# Reading a Minibinder Interface on a PIN Domain-Containing Protein

The target is a PIN domain-containing protein from a bacterial candidate phylum.

Target sequence: MKNGKSKPKVVLDTNVLVSALVFGGLPRQVTDLVAEKAIVLVTSEEAMTELRRIIRDKFPEYVQLTVQLEQLLRRYAKWMQLGNIDISVSTDPDDNKFIETALLSNCDFIISGDRHLLELKQYEGIKIVRPATFLKLYEF

Starting minibinder sequence: SEIEIVLDRIEYLIDQFDRDFPEYTGADDDEDGEYSPGVYSIEAALEMTRGFEKVLSRLIRELKEALQ

Co-folded model of the target and the binder:
């Protein structure tokens, strides 16, 4: 008997995507699960714009790989339109787009390395965890 | 300046590495220590470290060129 659990829906903060592209490692293992359709990634144009800016400005040799990642996310991820929820949870406005994305899509997790987000532990039923913690929970 | 741009990229790289590295040691796991990522984290830690070294080496070369 299958437990009837649906695939986890997750939001990744931009630094997790940067790490997946530039370092690989545990963040890359999370993005691999999206391509394998084991998890549902939810994102926004605002998050992709931030990723492209960071890669262009800090890691320009990774621009082509970022284009390939975006094409994957356009195919497999869910894209949310932001601007519909007034969010004042974090003093860092860059964090609020991930929280709004997660709320609009009823995500299970925000996967982040940001200490400010991680210290919340959860927000309105959405768990906020590091990549290693997420991978441990889903025993891949 | 060109030098300041390269230094800013080096600082950003180091900050990103410092954010990621604790996950590979298991030291930041607040749960009663029942899980140890040590075995699989060694291979992943090596991958992350190789990525860091590759980018840092390029930035050091760019810095040397800017100082000439």
């Amino acid at each position: 008997m299958k437990n009837g659990k649906s695939k986890p829906k997750v939001v990744l903060d931009t630094n997790v995507l940067v790490s997946a592209l530039v370092f690989g490692g545990l963040p890359r293992q999370v993005t691999d699960l999206v391509a394998e359709k084991a998890i549902v990634l939810v994102t926004s144009e605002e998050a992709m714009t931030e990723l492209r800016r960071i890669i262009r400005d800090k890691f320009p040799e990774y621009v082509q790989l970022t284009v390939q990642l975006e094409q994957l996310l356009r195919r497999y991820a869910k894209w949310m339109q932001l601007g519909n929820i007034d969010i004042s949870v974090s003093t860092d406005p860059d964090d609020n787009k991930f929280i709004e994305t997660a709320l609009l899509s009823n995500c299970d997790f925000i996967i982040s390395g940001d200490r400010h987000l991680l210290e919340l532990k959860q927000y309105e039923g959405i768990k906020i965890v590091r990549p290693a913690t997420f991978l441990k929970l889903y025993e891949f | 300046s060109e030098i300041e741009i390269v230094l800013d990229r080096i600082e950003y790289l180091i900050d990103q590495f410092d954010r990621d590295f604790p996950e590979y040691t298991g030291a930041d796991d607040d749960e009663d220590g029942e899980y140890s990522p040590g075995v699989y984290s060694i291979e992943a830690a090596l991958e992350m470290t190789r990525g860091f070294e590759k980018v840092l080496s390029r930035l050091i070369r760019e810095l040397k060129e800017a100082l000439q």

The structures here are computed models, and whether each mutation helps or hurts binding is likewise a computational prediction that no measurement has confirmed.

## Helix 2 beside G25 and L26

The first round makes one mutation, A to Y at position 44 of the binder, and it is predicted to be harmful. A44 sits on helix 2, packed against the target's G25 and L26. Y44 keeps both contacts and adds packing and a hydrogen bond to the target's Q29, so the local contacts alone don't explain the drop. Tyrosine's bulk may be the problem where a small alanine already fits: nearby, the binder's Q16 loses its hydrogen bond to the target's S19. The starting design stays the parent.

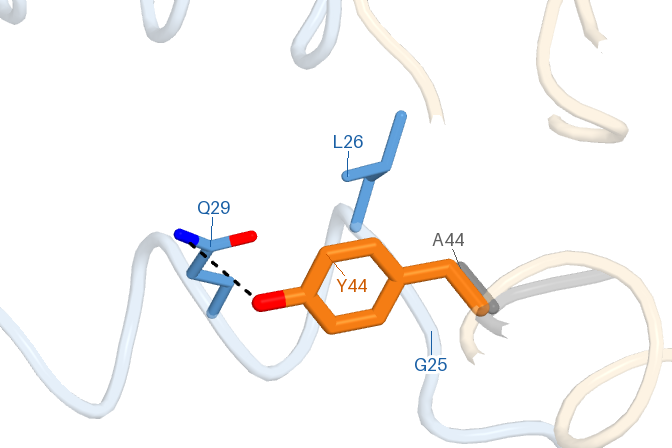
A to Y at position 44, with the old side chain in gray, the new one in orange and the target's G25, L26 and Q29 in blue. The close-ups each come from a single predicted structure, whose polar contacts are dashed; the text goes by what most predictions agree on, which may be fewer bonds.

## The connecting loop and the end of helix 1

Next comes E to D at position 34, in the loop between the binder's helices. This mutation is predicted to boost binding. Neither the old side chain nor the new one has a steady contact with the target, and both are acidic, so the modelled interface offers no explanation for the gain. D34 is carried forward into the new parent.

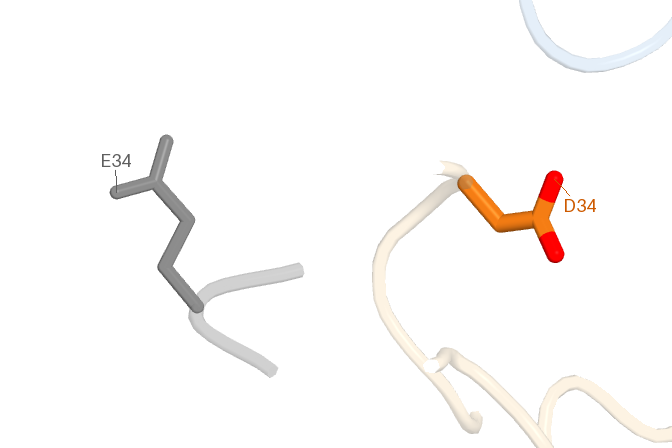
E to D at position 34, with the old binder laid onto the new pose and no target residue close enough to be drawn.

The following round shortens another acid, E to D at position 23, near the end of helix 1. The result scores above the parent. E23 packs on the target's R130, P131 and A132 and hydrogen-bonds to the backbone of A132. D23 gives up P131 but keeps the other contacts and gains a salt bridge with R130. That pairing of opposite charges is a likely source of the improvement. Nearby, the binder's P22 now packs on R130 as well, and the backbone of R19 hydrogen-bonds to it. D23 joins D34 in the parent.

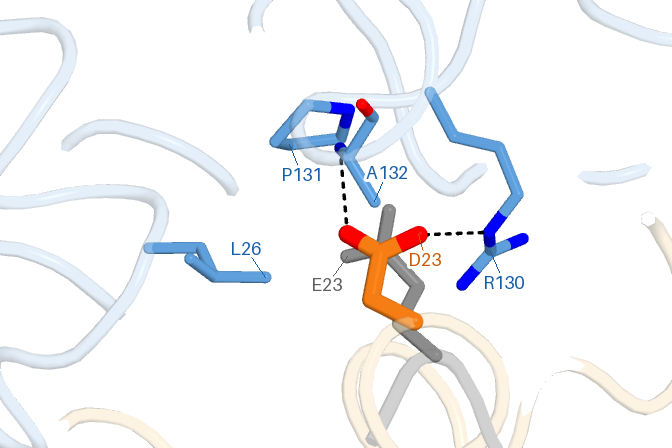
E to D at position 23, shown with the target's L26, R130, P131 and A132.

## Both helices around F23

Two mutations arrive together here: Q to Y at position 16 on helix 1, and G to W at position 51 on helix 2. The pair is predicted to be severely harmful. In the parent, Q16 hydrogen-bonds to the target's N15 and S19 and packs on N15, V18 and F23, while G51 lies close to V22 and F23 with little real contact. With both changed, the model no longer settles on a reliable placement for the binder, so the new contacts can't be read. Two large aromatic side chains may be too much for this space, but the round can't say which does the damage. The parent is unchanged.

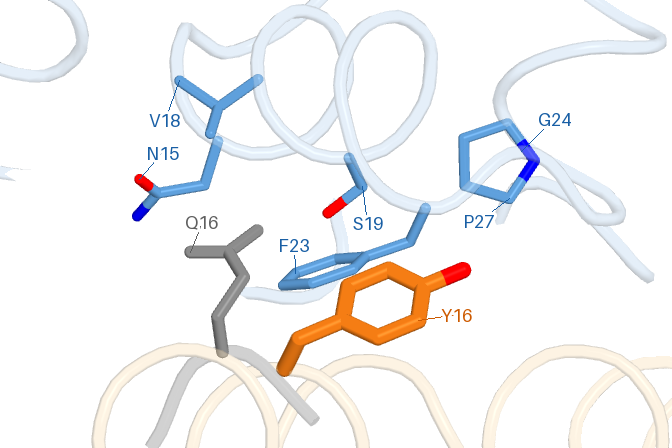
Q to Y at position 16, shown with the target's N15, V18, S19, F23, G24 and P27.

The next mutation is M to I at position 48, on helix 2, and it is expected to hurt binding badly. M48 packs on the target's F23, and so does I48. The only recorded loss is elsewhere, where the binder's E47 stops packing on G25. Isoleucine is just as greasy but shorter and more rigid, which may suit F23 less well; the contacts themselves don't account for so large a fall. M48 stays.

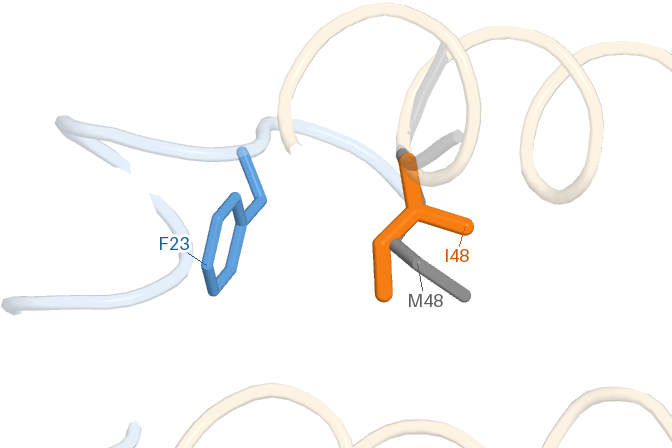
M to I at position 48, shown with the target's F23.

## From Q29 to E61

This round pairs Y to G at position 40, in the loop, with R to S at position 58, on helix 2. Together they are predicted to be harmless, scoring level with the parent. Y40 makes only slight contact with the target's L26 and Q29, and G40 keeps just a trace of the latter. R58 packs on the target's E61 and forms a salt bridge with it, which S58 cannot do. That salt bridge may therefore add little, though one change could also be masking the other. Without a gain, the pair is not carried forward.

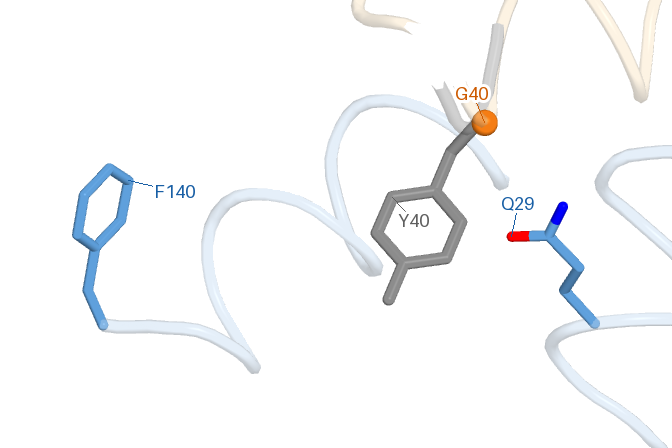
Y to G at position 40, shown with the target's Q29 and F140.

## The N15 side and the F23 side

Another pair follows: R to F at position 19 on helix 1, and M to E at position 48 on helix 2. The double mutant scores below the parent. F19 still packs on the target's N15 and G113, adds D114, and keeps its backbone hydrogen bond to R130. E48 still touches F23 and reaches G25, but it sets a charged group against an aromatic ring, a plausible cost. The two effects aren't separated, and both mutations are dropped.

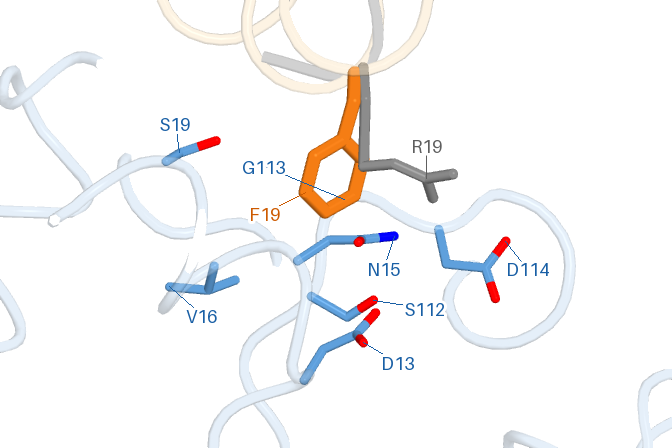
R to F at position 19, shown with the target's D13, N15, V16, S19, S112, G113 and D114.

At position 52 on helix 2, F to L is predicted to diminish binding. F52 packs on the target's F23, and L52 does too, with no other change in contacts. What disappears is the aromatic ring, so a ring against F23 may be worth more than a smaller greasy side chain. The parent keeps F52.

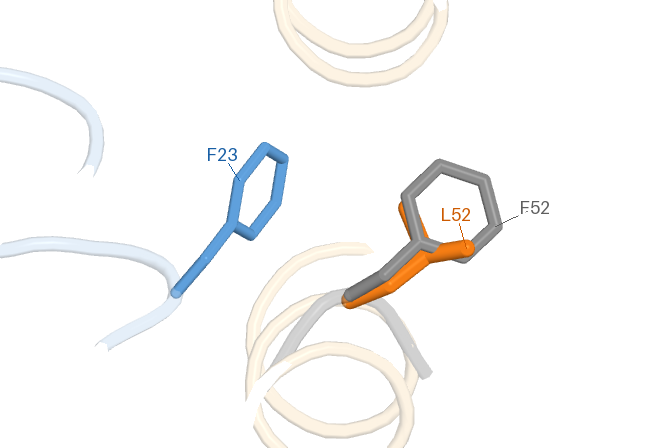
F to L at position 52, shown with the target's F23.

One turn back on the same helix, G to V at position 51 is expected to hurt binding severely. G51 sits close to the target's V22 and F23 without firmly packing on either. V51 does pack on F23, yet contacts vanish elsewhere: A44 leaves G25 and L26, and D23 loses its hydrogen bond to the backbone of A132. Added bulk here may disturb how the rest of the binder sits. G51 is retained.

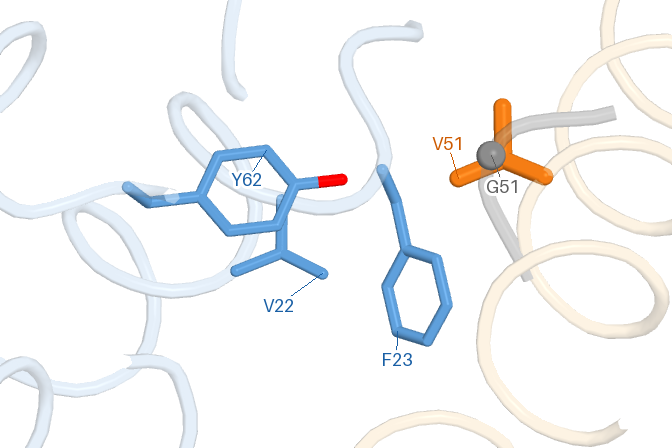
G to V at position 51, shown with the target's V22, F23 and Y62.

## Position 22 near R130, position 52 over F23

P to N at position 22, on helix 1, is predicted to be strongly harmful. P22 packs on the target's R130, whereas N22 has no steady contact with the target. The neighboring R19 also loses its packing on N15 and its backbone hydrogen bond to R130, and L13 comes away from F59. Swapping a nonpolar side chain for a polar one probably weakens this patch. P22 remains in the parent.

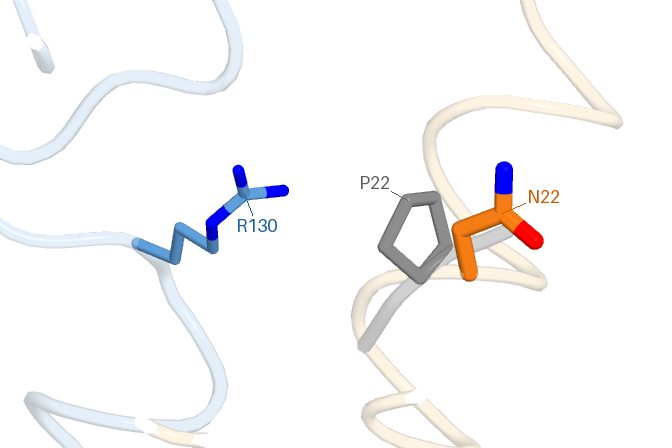
P to N at position 22, shown with the target's R130.

Position 52 now goes from F to Y, and the mutation is predicted to be neutral. Y52 packs on the target's F23 just as F52 does. Around it, V55 gains contact with F23 while F17 and M48 lose theirs. Tyrosine keeps the aromatic ring that leucine lacks, which may be why this swap is tolerated. With no advantage over the parent, it is set aside.

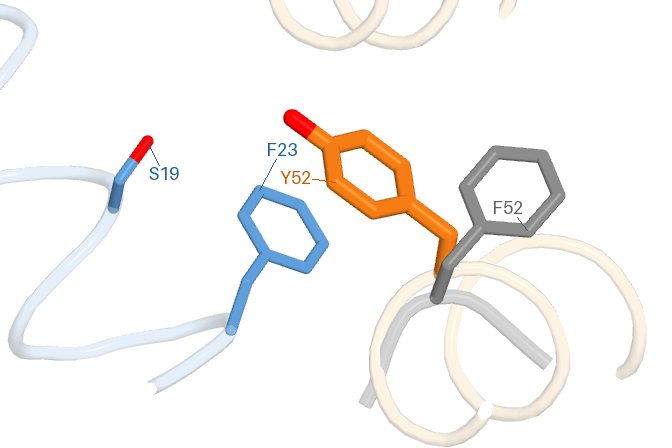
F to Y at position 52, shown with the target's S19 and F23.

## The loop facing Q29, R115 and K136

Two loop mutations come together, D to T at position 32 and S to D at position 41, and the pair is expected to help binding. Neither original residue has a steady contact with the target. D41 forms a hydrogen bond to the target's Q29, and T32 comes only marginally near R115. The loop between them also engages: P37 packs on T133 and K136, and the backbone of G38 hydrogen-bonds to K136. These new contacts plausibly explain the gain, but the credit can't be divided between the two mutations. Both enter the parent, alongside D34 and D23.

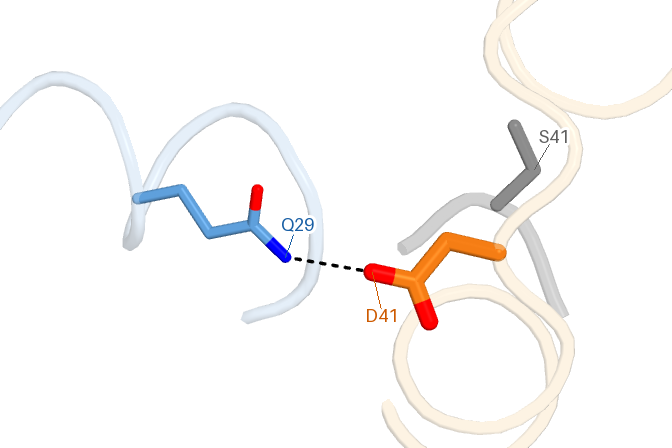
S to D at position 41, shown with the target's Q29.

## Charged and polar side chains on the two helices

Here R becomes Y at position 9 on helix 1, and E becomes K at position 47 on helix 2. Their combination is predicted to be severely harmful. R9 hydrogen-bonds to the backbone of the target's D57 and packs on K58; E47 packs on G24 and G25, hydrogen-bonds to the backbone of G25 and forms a salt bridge with R28. The model finds no dependable placement for the double mutant. K47 would put a positive charge where the parent's negative one pairs with R28, a likely problem, but the share due to each mutation is unknown. The parent stands.

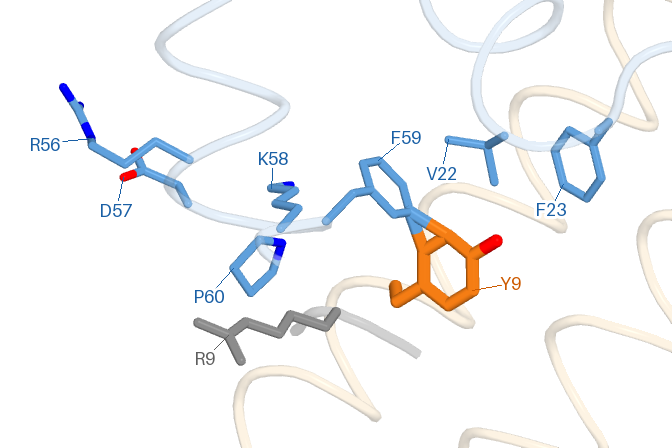
R to Y at position 9, shown with the target's V22, F23, R56, D57, K58, F59 and P60.

The next pair is D to N at position 20, on helix 1, and I to E at position 42, on helix 2. It scores far below the parent. D20 hydrogen-bonds to the target's S19, and N20 does the same; position 42 has no steady contact before or after. Q16 trades its hydrogen bond with S19 for one with N15. Those small shifts don't explain the size of the loss, nor does this round show which mutation causes it. Neither is kept.

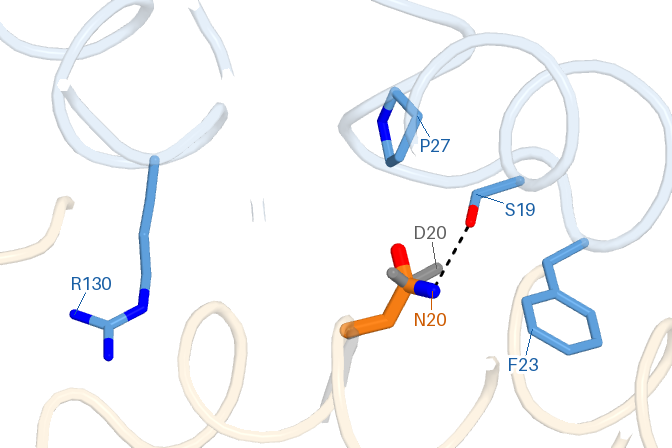
D to N at position 20, shown with the target's S19, F23, P27 and R130.

Position 20 changes again, D to S, this time with D to Y at position 23. Together they are predicted to diminish binding. S20 keeps the hydrogen bond to the target's S19, but Y23 has no steady contact, giving up the salt bridge with R130 and the hydrogen bond to the backbone of A132. The binder also shifts on the target, and P22 moves from R130 to L26. Losing the acid that pairs with R130 is a reasonable suspect, though position 20 may contribute. Both aspartates stay.

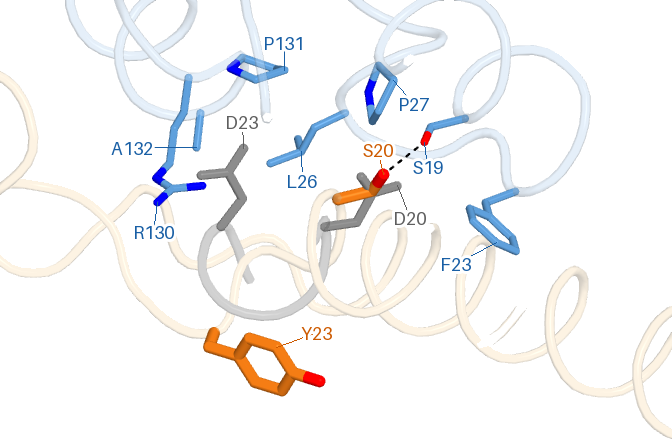
D to S at position 20 and D to Y at position 23, shown with the target's S19, F23, L26, P27, R130, P131 and A132.

## Helix 2 over F23, and S19 across from helix 1

M to I at position 48 returns, now in the parent carrying T32 and D41. Once more it is expected to hurt binding badly. I48 still packs on the target's F23, but P37 loses its packing on T133 and K136. As before, a shorter, stiffer side chain may be a poorer match for F23, and the direct contact doesn't reveal why. M48 remains.

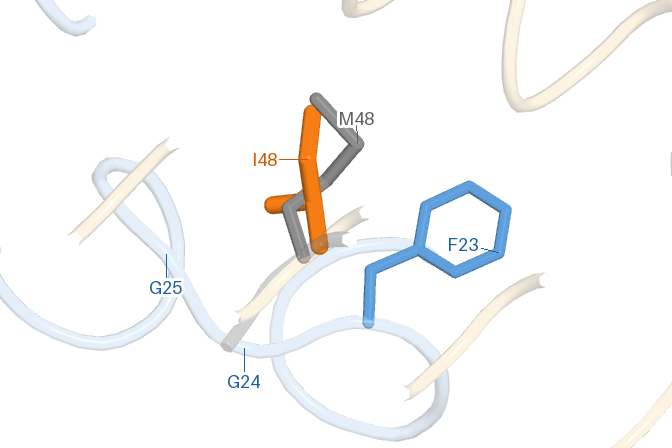
M to I at position 48 in the later parent, shown with the target's F23, G24 and G25.

D to N at position 20 is now tried alone, and it is predicted to be strongly harmful. The hydrogen bond to the target's S19 survives, so what the side chain itself loses is its negative charge, which probably matters here. Around it, D23 loses its salt bridge with R130, and Q16 again swaps S19 for N15. This mutation is therefore enough by itself to cause a large predicted loss, without I42E. D20 stays.

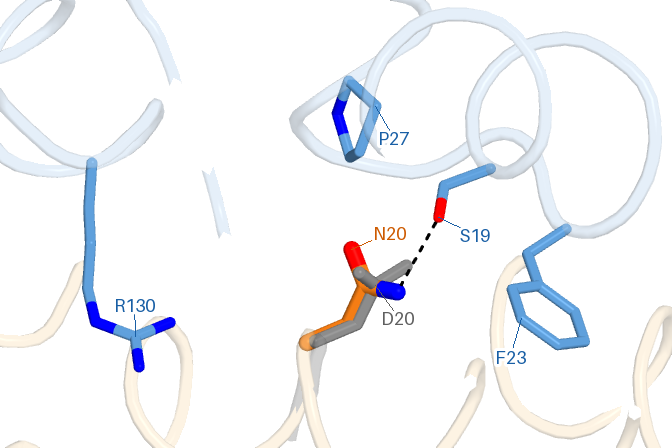
D to N at position 20 on its own, shown with the target's S19, F23, P27 and R130.

At position 51, G to N is predicted to make no real difference. N51 packs on the target's F23 and hydrogen-bonds to its backbone, while E47 stops packing on G25. The new polar contact may offset the cost of filling this spot, something valine could not do. The parent is not replaced.

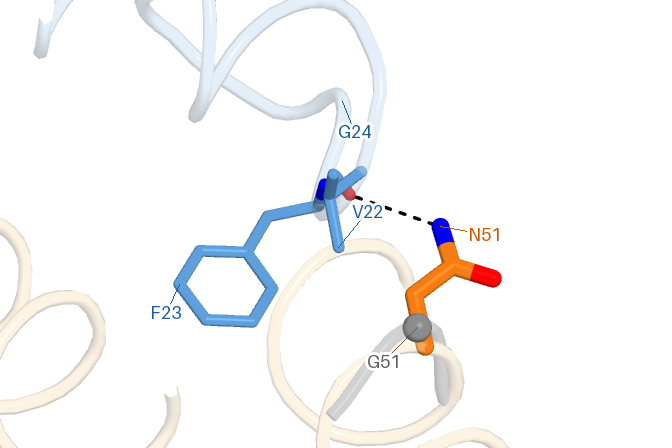
G to N at position 51, shown with the target's V22, F23 and G24.

## The assembled design

The best design overall is the parent carrying E23D, D32T, E34D and S41D, and it is predicted to bind far better than the starting one.

Final minibinder sequence: SEIEIVLDRIEYLIDQFDRDFPDYTGADDDETGDYSPGVYDIEAALEMTRGFEKVLSRLIRELKEALQ

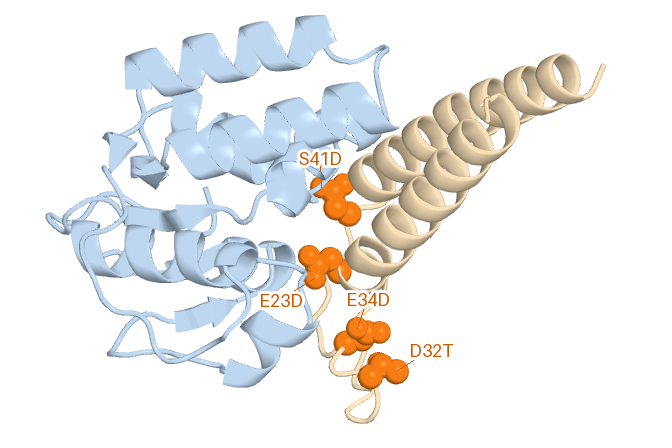
The whole final complex, with the target in pale blue, the binder in pale orange and the side chains that differ from the start as orange spheres.

## What this target wants from a binder

The predictions favor a snug, nonpolar surface over the target's F23. Position 48 does best with methionine; isoleucine fails twice, and glutamate fares poorly in a pair. Position 52 wants an aromatic ring, either F or Y, rather than leucine. Position 51 should stay glycine or perhaps take asparagine, while valine is to be avoided and tryptophan is suspect.

Near R130, the predictions favor a short acid at position 23 and proline at position 22. Position 20 should keep its aspartate: asparagine preserves the hydrogen bond to S19 yet still scores far lower. Position 44, against G25 and L26, is better small than as tyrosine.

In the loop, T32 and D41 are favored as a pair, with contacts reaching Q29 and K136. D34 is also favored, for reasons the contacts don't show. Replacing Y40 and R58 together costs nothing noticeable, so neither looks like a first priority.

Some advice is less certain because mutations came together. Keeping Q16, R9 and E47 is prudent, and a positive charge facing R28 looks unwise, but none of these was tested alone. Across the interface, a retained contact is no guarantee of a retained prediction: size, charge and the fit of the whole binder appear to matter too.